# A helical minibinder against SDA1

The starting design was a 65-residue minibinder that laid its first two helices across a mostly helical surface of protein SDA1 from Bdelloidea, with the third helix adding support. No experiment was performed; all structures and binding effects here were computed.

Target sequence: MLLRMADVQQDETQLNLYRCLGKLMPKPDIKTMETPSKLASIYLKFLTNTIDDPKKMERFYSVLQNFVQHDQVKVELIKQNVFPIFMRCITETKSDLIKVQTIVLEILLALSFNNDALTILRKDTDFMTQIRNLASNTNLDKSNLQRAAEGLL

Starting binder: MTPFQRRVRAGVRRIFREYPSMSGAQQAHVFRHMAILAEMADDIRSGDPEQEREFLRVLDAAFEA

A model of the two together, with the target as the first chain:
């Protein structure tokens, strides 16, 4: 029990260190952080557990978006299979998640330049139905969300 | 890199390096401060000297446990 509390505290501290680097440094030094594999695993661990706070989700994904420009981070996200979690975020229709969904779609678009990743996304019918809906939604005209959805088509 | 960014990197690198060997009380202290620092980082405006000074004050305080 105490070891599990210490593990959660350590993981959240590491995530918050990545948040500071991602927001304040133009090109984070991977050597001052855990390896890209650890960054991906920390995000998978936190995002697999349901987060009830959309503002916290927005902050976590915003930081990940800054790191996704790094090829080694892309490789690890694909290798550790983030797609079910990220696609579920897009297909959820509850609550006001527009800002979170925009960031997640932009991350998925960046990952989609990998052919295996693109194949996974395009084979998921619920996800692609939602992508088509977002791309054609006149209430979202010219929004970043609509543009990211269009990029996946 | 600005002087602010250099100090942030140095503090963050020190925490990455030292956190595993800290006592439980020290780890809890750093954890609480990092939660605050991450929120401040979300709101900090580039080049605002008061926000940058306050960030560094909280970062330095994380090591005072």
């Amino acid at each position: 029990m105490l070891l599990r509390m210490a593990d959660v505290q350590q993981d959240e501290t590491q995530l918050n260190l990545y948040r500071c680097l991602g927001k304040l440094m133009p090109k984070p030094d991977i050597k001052t952080m855990e390896t890209p594999s650890k960054l991906a695993s920390i995000y998978l661990k936190f995002l697999t557990n349901t987060i009830d706070d959309p503002k916290k989700m927005e902050r976590f994904y915003s930081v990940l978006q800054n790191f996704v420009q790094h090829d080694q981070v892309k490789v690890e996200l694909i290798k550790q299979n983030v797609f079910p979690i990220f696609m579920r975020c897009i297909t959820e229709t509850k609550s006001d998640l527009i800002k979170v969904q925009t960031i997640v779609l932009e991350i998925l678009l960046a990952l989609s330049f990998n052919n295996d990743a693109l194949t996974i996304l395009r084979k998921d019918t619920d996800f692609m139905t939602q992508i088509r809906n977002l791309a054609s939604n006149t209430n979202l005209d010219k929004s970043n969300l609509q543009r990211a959805a269009e990029g996946l088509l | 890199m600005t002087p602010f960014q250099r100090r942030v990197r140095a503090g963050v690198r020190r925490i990455f390096r030292e956190y595993p060997s800290m006592s439980g009380a020290q780890q809890a202290h750093v954890f609480r401060h990092m939660a605050i620092l991450a929120e401040m980082a979300d709101d900090i405006r580039s080049g605002d000297p008061e926000q940058e000074r306050e960030f560094l004050r909280v970062l330095d305080a994380a090591f005072e446990a």

The binder's Phe4, Val8, Val12, Ile15, Phe16, Ala41, Ile44 and Phe55 covered a nonpolar strip formed by the target's Leu17, Cys20, Leu21 and Leu24. Alongside it, binder Glu39 and Asp42 formed salt bridges with target Arg19 and Arg59. Each mutant was compared with the incumbent, the best design up to that point, and every replacement was in the binder.

## p.Phe31Gln

With p.Phe31Gln in helix 2, predicted affinity stayed about level. The phenylalanine had rested against target Gln9 and Glu12, whereas glutamine met Gln9 and Thr13. This polar patch apparently did not require an aromatic ring. The starting design remained the incumbent.

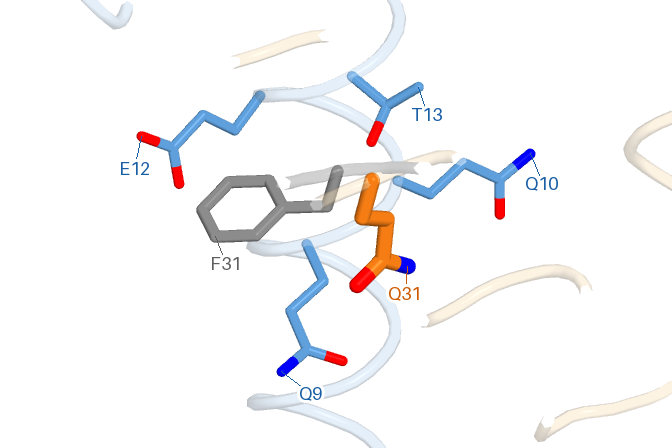
Binder p.Phe31Gln beside target Gln9, Gln10, Glu12 and Thr13, with the old side chain gray, the new one orange and target residues blue. In every panel, a dashed line is a polar contact in that particular model; the discussion ignores those that don't recur across predictions.

## p.Arg13Phe and p.Phe16Met

Pairing p.Arg13Phe with p.Phe16Met in helix 1 made no clear difference to the calculation. Position 13 traded target Thr32 for Leu21, while Met16 kept target Leu17 and Tyr18 but let go of Met33. Nonpolar contact seemed merely redistributed, and neither replacement was retained.

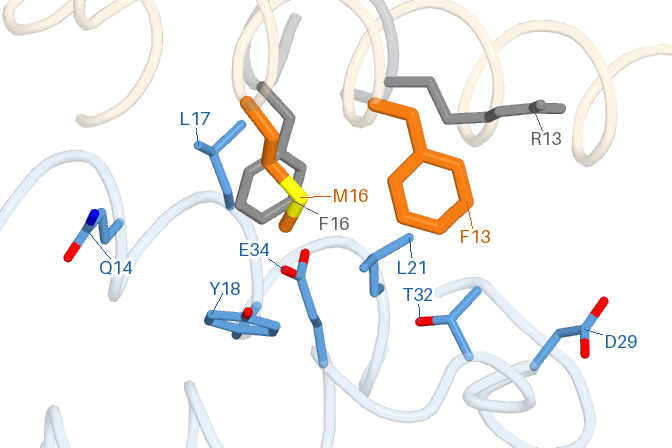
Binder p.Arg13Phe and p.Phe16Met near target Leu17, Tyr18, Leu21 and Thr32.

## p.Phe16Val

The modelled interface neither improved nor deteriorated with p.Phe16Val. Of the phenylalanine's target partners, Leu17, Tyr18 and Met33, the shorter valine touched only Met33. The ring's reach evidently counted for little, and the incumbent stood.

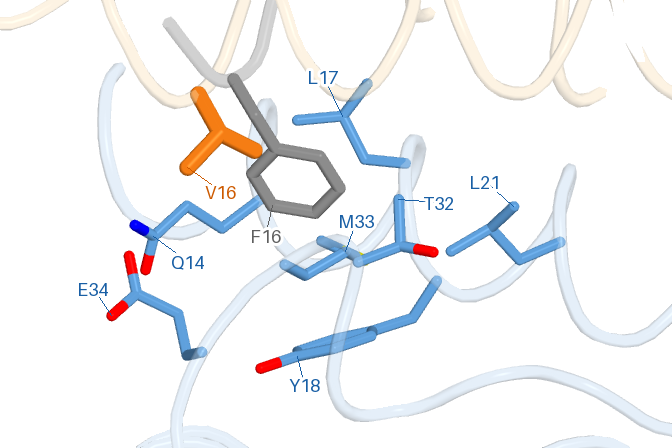
Binder p.Phe16Val near target Leu17, Tyr18 and Met33.

## p.Phe16Leu

The replacement p.Phe16Leu was likewise predicted to be neutral. Leucine held only target Leu17, and binder Met1 slipped off target Met25. Position 16 appeared to accept nonpolar side chains of varied shape, and phenylalanine stayed.

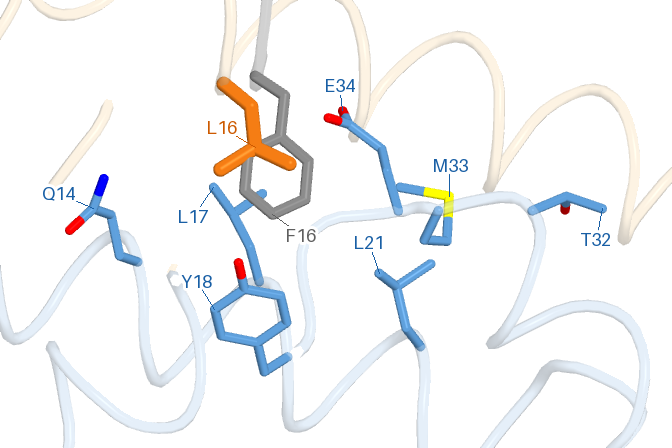
Binder p.Phe16Leu near target Leu17, Tyr18 and Met33.

## p.Phe31Thr and p.Glu39Ala

Together, p.Phe31Thr and p.Glu39Ala brought no predicted gain or loss. Thr31 kept target Gln9, left Glu12 and hydrogen-bonded to Thr13. Ala39 gave up the salt bridges to target Arg19 and Arg59, only grazing Arg19. The new bond may have offset that loss, but the pair could not establish this, and it was set aside.

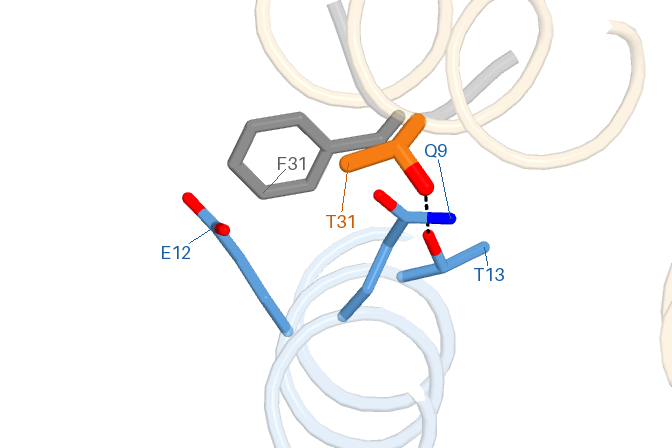
Binder p.Phe31Thr beside target Gln9, Glu12 and Thr13.

## p.Ala38Tyr

The calculation strongly disfavored p.Ala38Tyr. Alanine in helix 2 had nestled against target Asn16 and Arg19; with tyrosine, the complex could not be modelled reliably. The likeliest explanation was too little room for a ring between the helices, so alanine stayed.

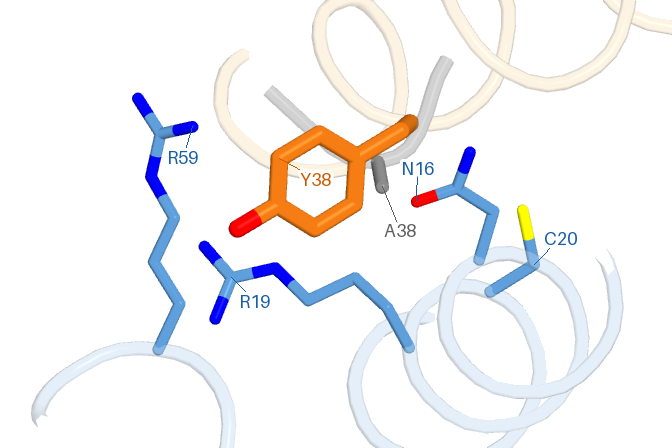
Binder p.Ala38Tyr near target Asn16, Arg19, Cys20 and Arg59.

## p.Asp42Glu

Predicted affinity increased with p.Asp42Glu in helix 2. Aspartate had bridged target Arg19 and Arg59; glutamate kept the Arg19 bridge and lay against Arg59. New salt bridges also joined binder Arg13 to target Asp29, and binder Asp43 to target Arg59. The extra methylene plausibly let the acid fit this basic patch more comfortably. This mutant became the incumbent.

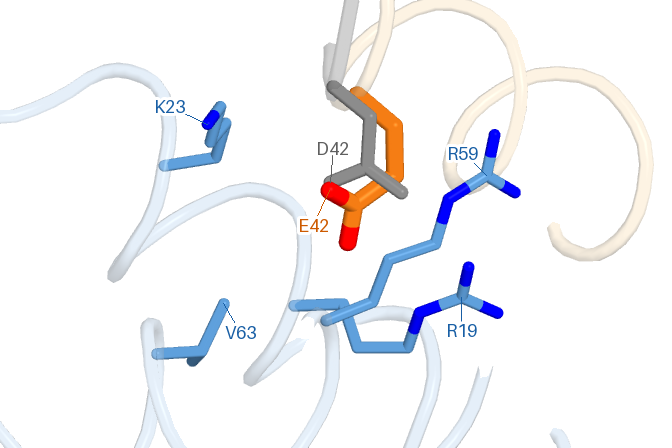
Binder p.Asp42Glu near target Arg19, Lys23 and Arg59.

## p.Arg9Glu and p.Phe31His

The combination of p.Arg9Glu and p.Phe31His was expected to enhance affinity. His31 still leaned on target Gln9 and now hydrogen-bonded to Glu12, a sensible match of polar ring to polar surface. In helix 1, however, Arg9 had touched target Met25, whereas Glu9 sat near the like-charged target Asp29. Binder Phe16 also left target Glu34, and binder Asp43 lost its bridge.

The contacts explained the gain only partly, and neither replacement could claim it alone. Both were carried into the new incumbent.

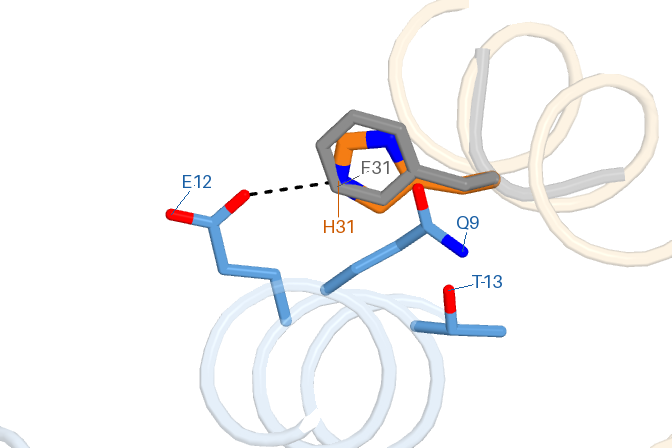
Binder p.Phe31His beside target Gln9, Glu12 and Thr13.

## p.Leu37Ala and p.Ala38Thr

Combining p.Leu37Ala and p.Ala38Thr in helix 2 left predicted affinity essentially unchanged. Position 37 only brushed target Cys20, before and after. Thr38 retained target Asn16 and Arg19 and added a hydrogen bond to the Asn16 backbone, suggesting that a modest side chain could fit here. Meanwhile, binder Arg13 lost its bridge to target Asp29, and binder Glu39 its bridge to target Arg19. The incumbent held.

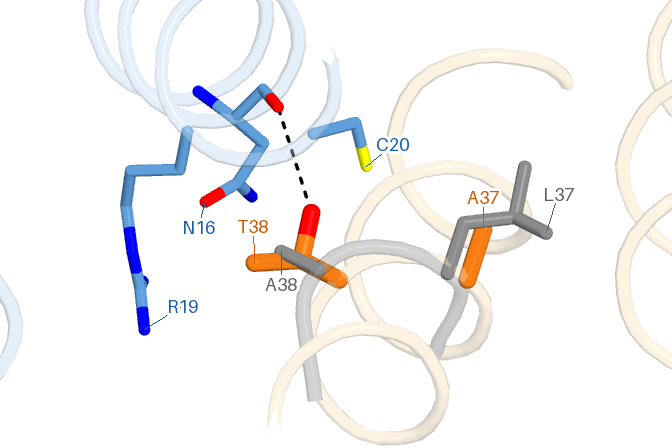
Binder p.Leu37Ala and p.Ala38Thr near target Asn16, Arg19 and Cys20.

## p.Glu9Met and p.Glu39Ala

A predicted loss followed p.Glu9Met with p.Glu39Ala. Met9 removed the like-charge pairing and settled against target Leu21, Met25 and Asp29. Ala39, though, had no lasting contact in place of the bridges to target Arg19 and Arg59, and binder Arg13 parted from Asp29. The missing acid was a plausible cause, although Ala39 had been tolerated in the earlier background alongside Thr31. Neither replacement was kept.

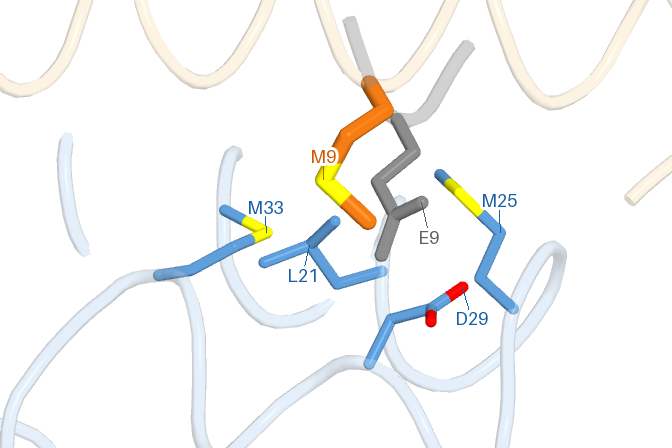
Binder p.Glu9Met near target Leu21, Met25, Asp29 and Met33.

## p.Arg13Leu and p.Leu37Ala

The calculation had no real preference between the incumbent and p.Arg13Leu plus p.Leu37Ala. Position 13 exchanged its salt bridge with target Asp29 for contact with Thr32, and Ala37, like leucine, skimmed target Cys20. The bridge to this target loop therefore looked dispensable. The incumbent continued.

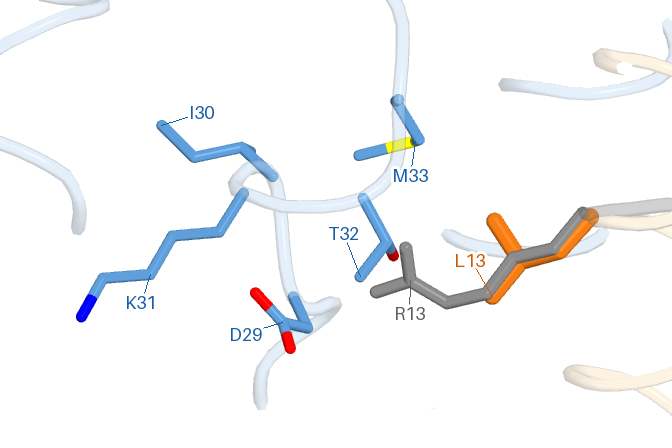
Binder p.Arg13Leu near target Asp29, Lys31 and Thr32.

## p.Glu39Gln

Predicted affinity decreased sharply with p.Glu39Gln. Glutamine resembles glutamate in size but is uncharged, and the salt bridges to target Arg19 and Arg59 faded to glancing contacts. Binder Arg13 also lost target Asp29, though that had seemed harmless before. Charge at position 39 thus appeared important in this background, even if the contacts did not explain why the mutants with alanine had suffered less. Glutamate stayed.

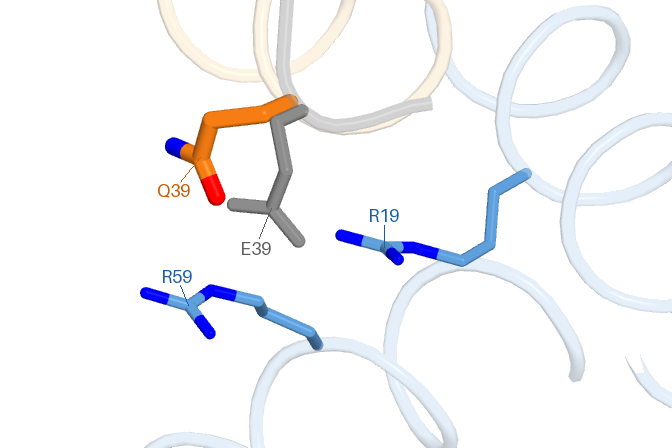
Binder p.Glu39Gln beside target Arg19 and Arg59.

## p.Phe16Met and p.Glu42Leu

The modelled interface deteriorated greatly with p.Phe16Met and p.Glu42Leu. Met16 preserved contact with target Leu17 and Tyr18 and added Met33. Glu42, which in the incumbent bridged target Arg19 and Lys23, gave way to a leucine touching only Arg59. Because Met16 had been tolerated in an earlier pair, suspicion fell mainly on the lost acid. The mutant was dropped.

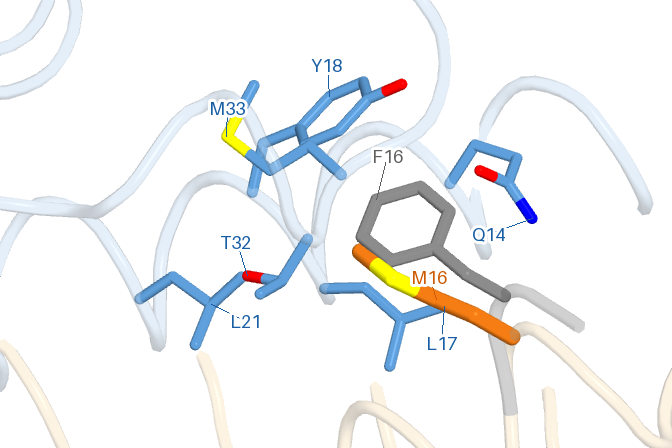
Binder p.Phe16Met near target Leu17, Tyr18 and Met33.

## p.Ala38Asn and p.Phe55Val

A large predicted loss accompanied p.Ala38Asn with p.Phe55Val. Ala38 had fitted against target Asn16 and Arg19, and Phe55 had reached from helix 3 to target Cys20 and Leu24. The mutant yielded no trustworthy placement. Asparagine may have crowded a tight site, or valine left a hollow at the nonpolar strip, or both. The pair was discarded.

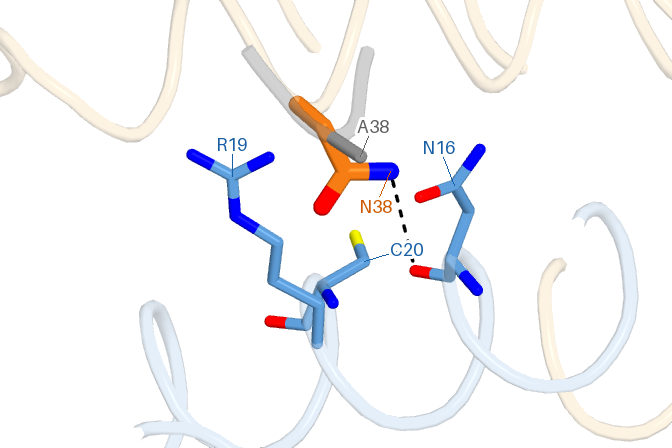
Binder p.Ala38Asn near target Asn16, Arg19 and Cys20.

## p.Gln5Ile and p.Ala41Glu

Introducing p.Gln5Ile and p.Ala41Glu was expected to reduce affinity severely. Gln5 in helix 1 had hydrogen-bonded to the backbone of target Leu24 and touched Met25, while Ala41 in helix 2 had sat against target Cys20 and Leu24. The mutant's binding position was too uncertain to read contacts from. Isoleucine's side chain cannot make that hydrogen bond, and glutamate would bring charge into a nonpolar spot, so either could have been responsible. Neither was adopted.

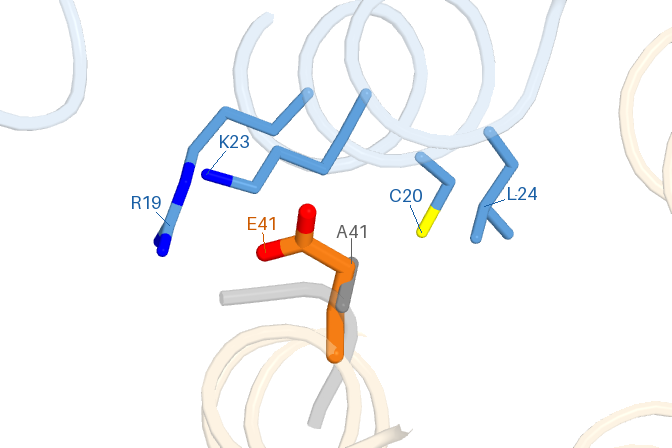
Binder p.Ala41Glu near target Arg19, Cys20, Lys23 and Leu24.

## p.Arg45Val

For p.Arg45Val, the predicted effect was negligible. Neither side chain at this loop position engaged the target consistently, which probably explained the indifference, though binder Phe16 regained target Glu34. Arginine remained.

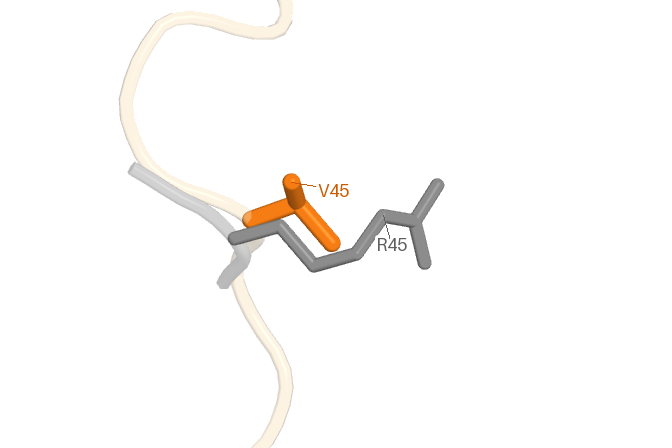
Binder p.Arg45Val, with no target residue near enough to be drawn.

## p.Tyr19Phe and p.Ala28Met

With p.Tyr19Phe and p.Ala28Met, the modelled interface held steady. Removing the hydroxyl at position 19 in helix 1 cost a hydrogen bond to target Gln9, but the ring kept Gln10 and Thr13 and gained Met5. Position 28 in helix 2 remained marginal, grazing target Gln9 and now Met5. Binder His31 shifted its hydrogen bonding from target Glu12 to Thr13 and the Gln9 backbone. This region seemed able to swap partners freely, and the incumbent was retained.

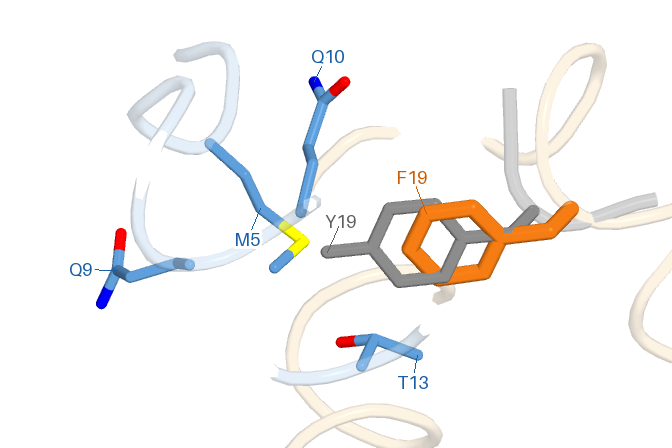
Binder p.Tyr19Phe near target Met5, Gln9, Gln10 and Thr13.

## p.Glu42Ile

The replacement p.Glu42Ile was disfavored by the calculation. Isoleucine touched target Arg59 but could not reproduce the salt bridges to Arg19 and Lys23, and new contact between binder Ala41 and target Lys23 did not make up the difference. Made alone, this replacement supported the inference that position 42 needed an acid. Glutamate was kept.

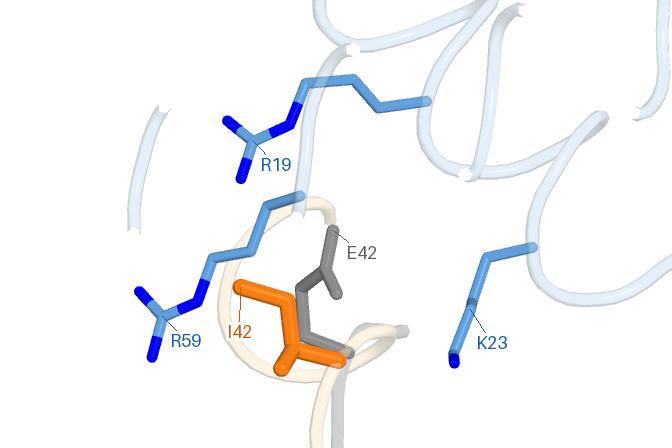
Binder p.Glu42Ile near target Arg19, Lys23 and Arg59.

## The resulting design

The best design overall carried p.Arg9Glu, p.Phe31His and p.Asp42Glu. Its interface was modelled with confidence, and its predicted affinity exceeded that of the start.

Final binder: MTPFQRRVEAGVRRIFREYPSMSGAQQAHVHRHMAILAEMAEDIRSGDPEQEREFLRVLDAAFEA

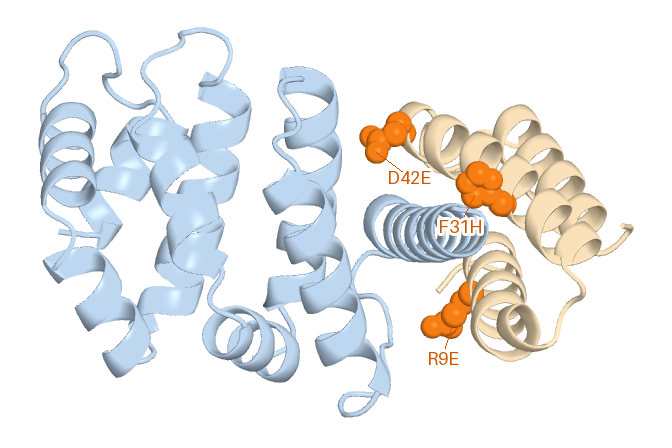
The whole final complex, with the target pale blue, the binder pale orange and side chains that differ from the start shown as orange spheres.

## What this target wants

Above all, the predictions favored acids facing the target's Arg19, Lys23 and Arg59. Glutamate at binder position 42 outperformed aspartate, and once it was present, mutants that removed the charge at 39 or 42 fared worse.

They also favored a close fit along the target helix, with a small residue at binder position 38: alanine served, threonine was tolerated in a pair, and tyrosine was one to avoid. Binder Gln5, Ala41 and Phe55 looked worth preserving, although each was changed only in combination. Binder Phe4, Val8, Val12, Ile15, Met34 and Ile44 supplied nonpolar cover for the target's leucines, but were never varied.

The calculations were more permissive at binder positions 13, 16, 19, 28, 37 and 45. Position 31 accepted polar side chains, with histidine favored in company with Glu9. On these predictions, a binder should cover the leucine strip, keep bulk out of the tight center and meet the basic patch with glutamates.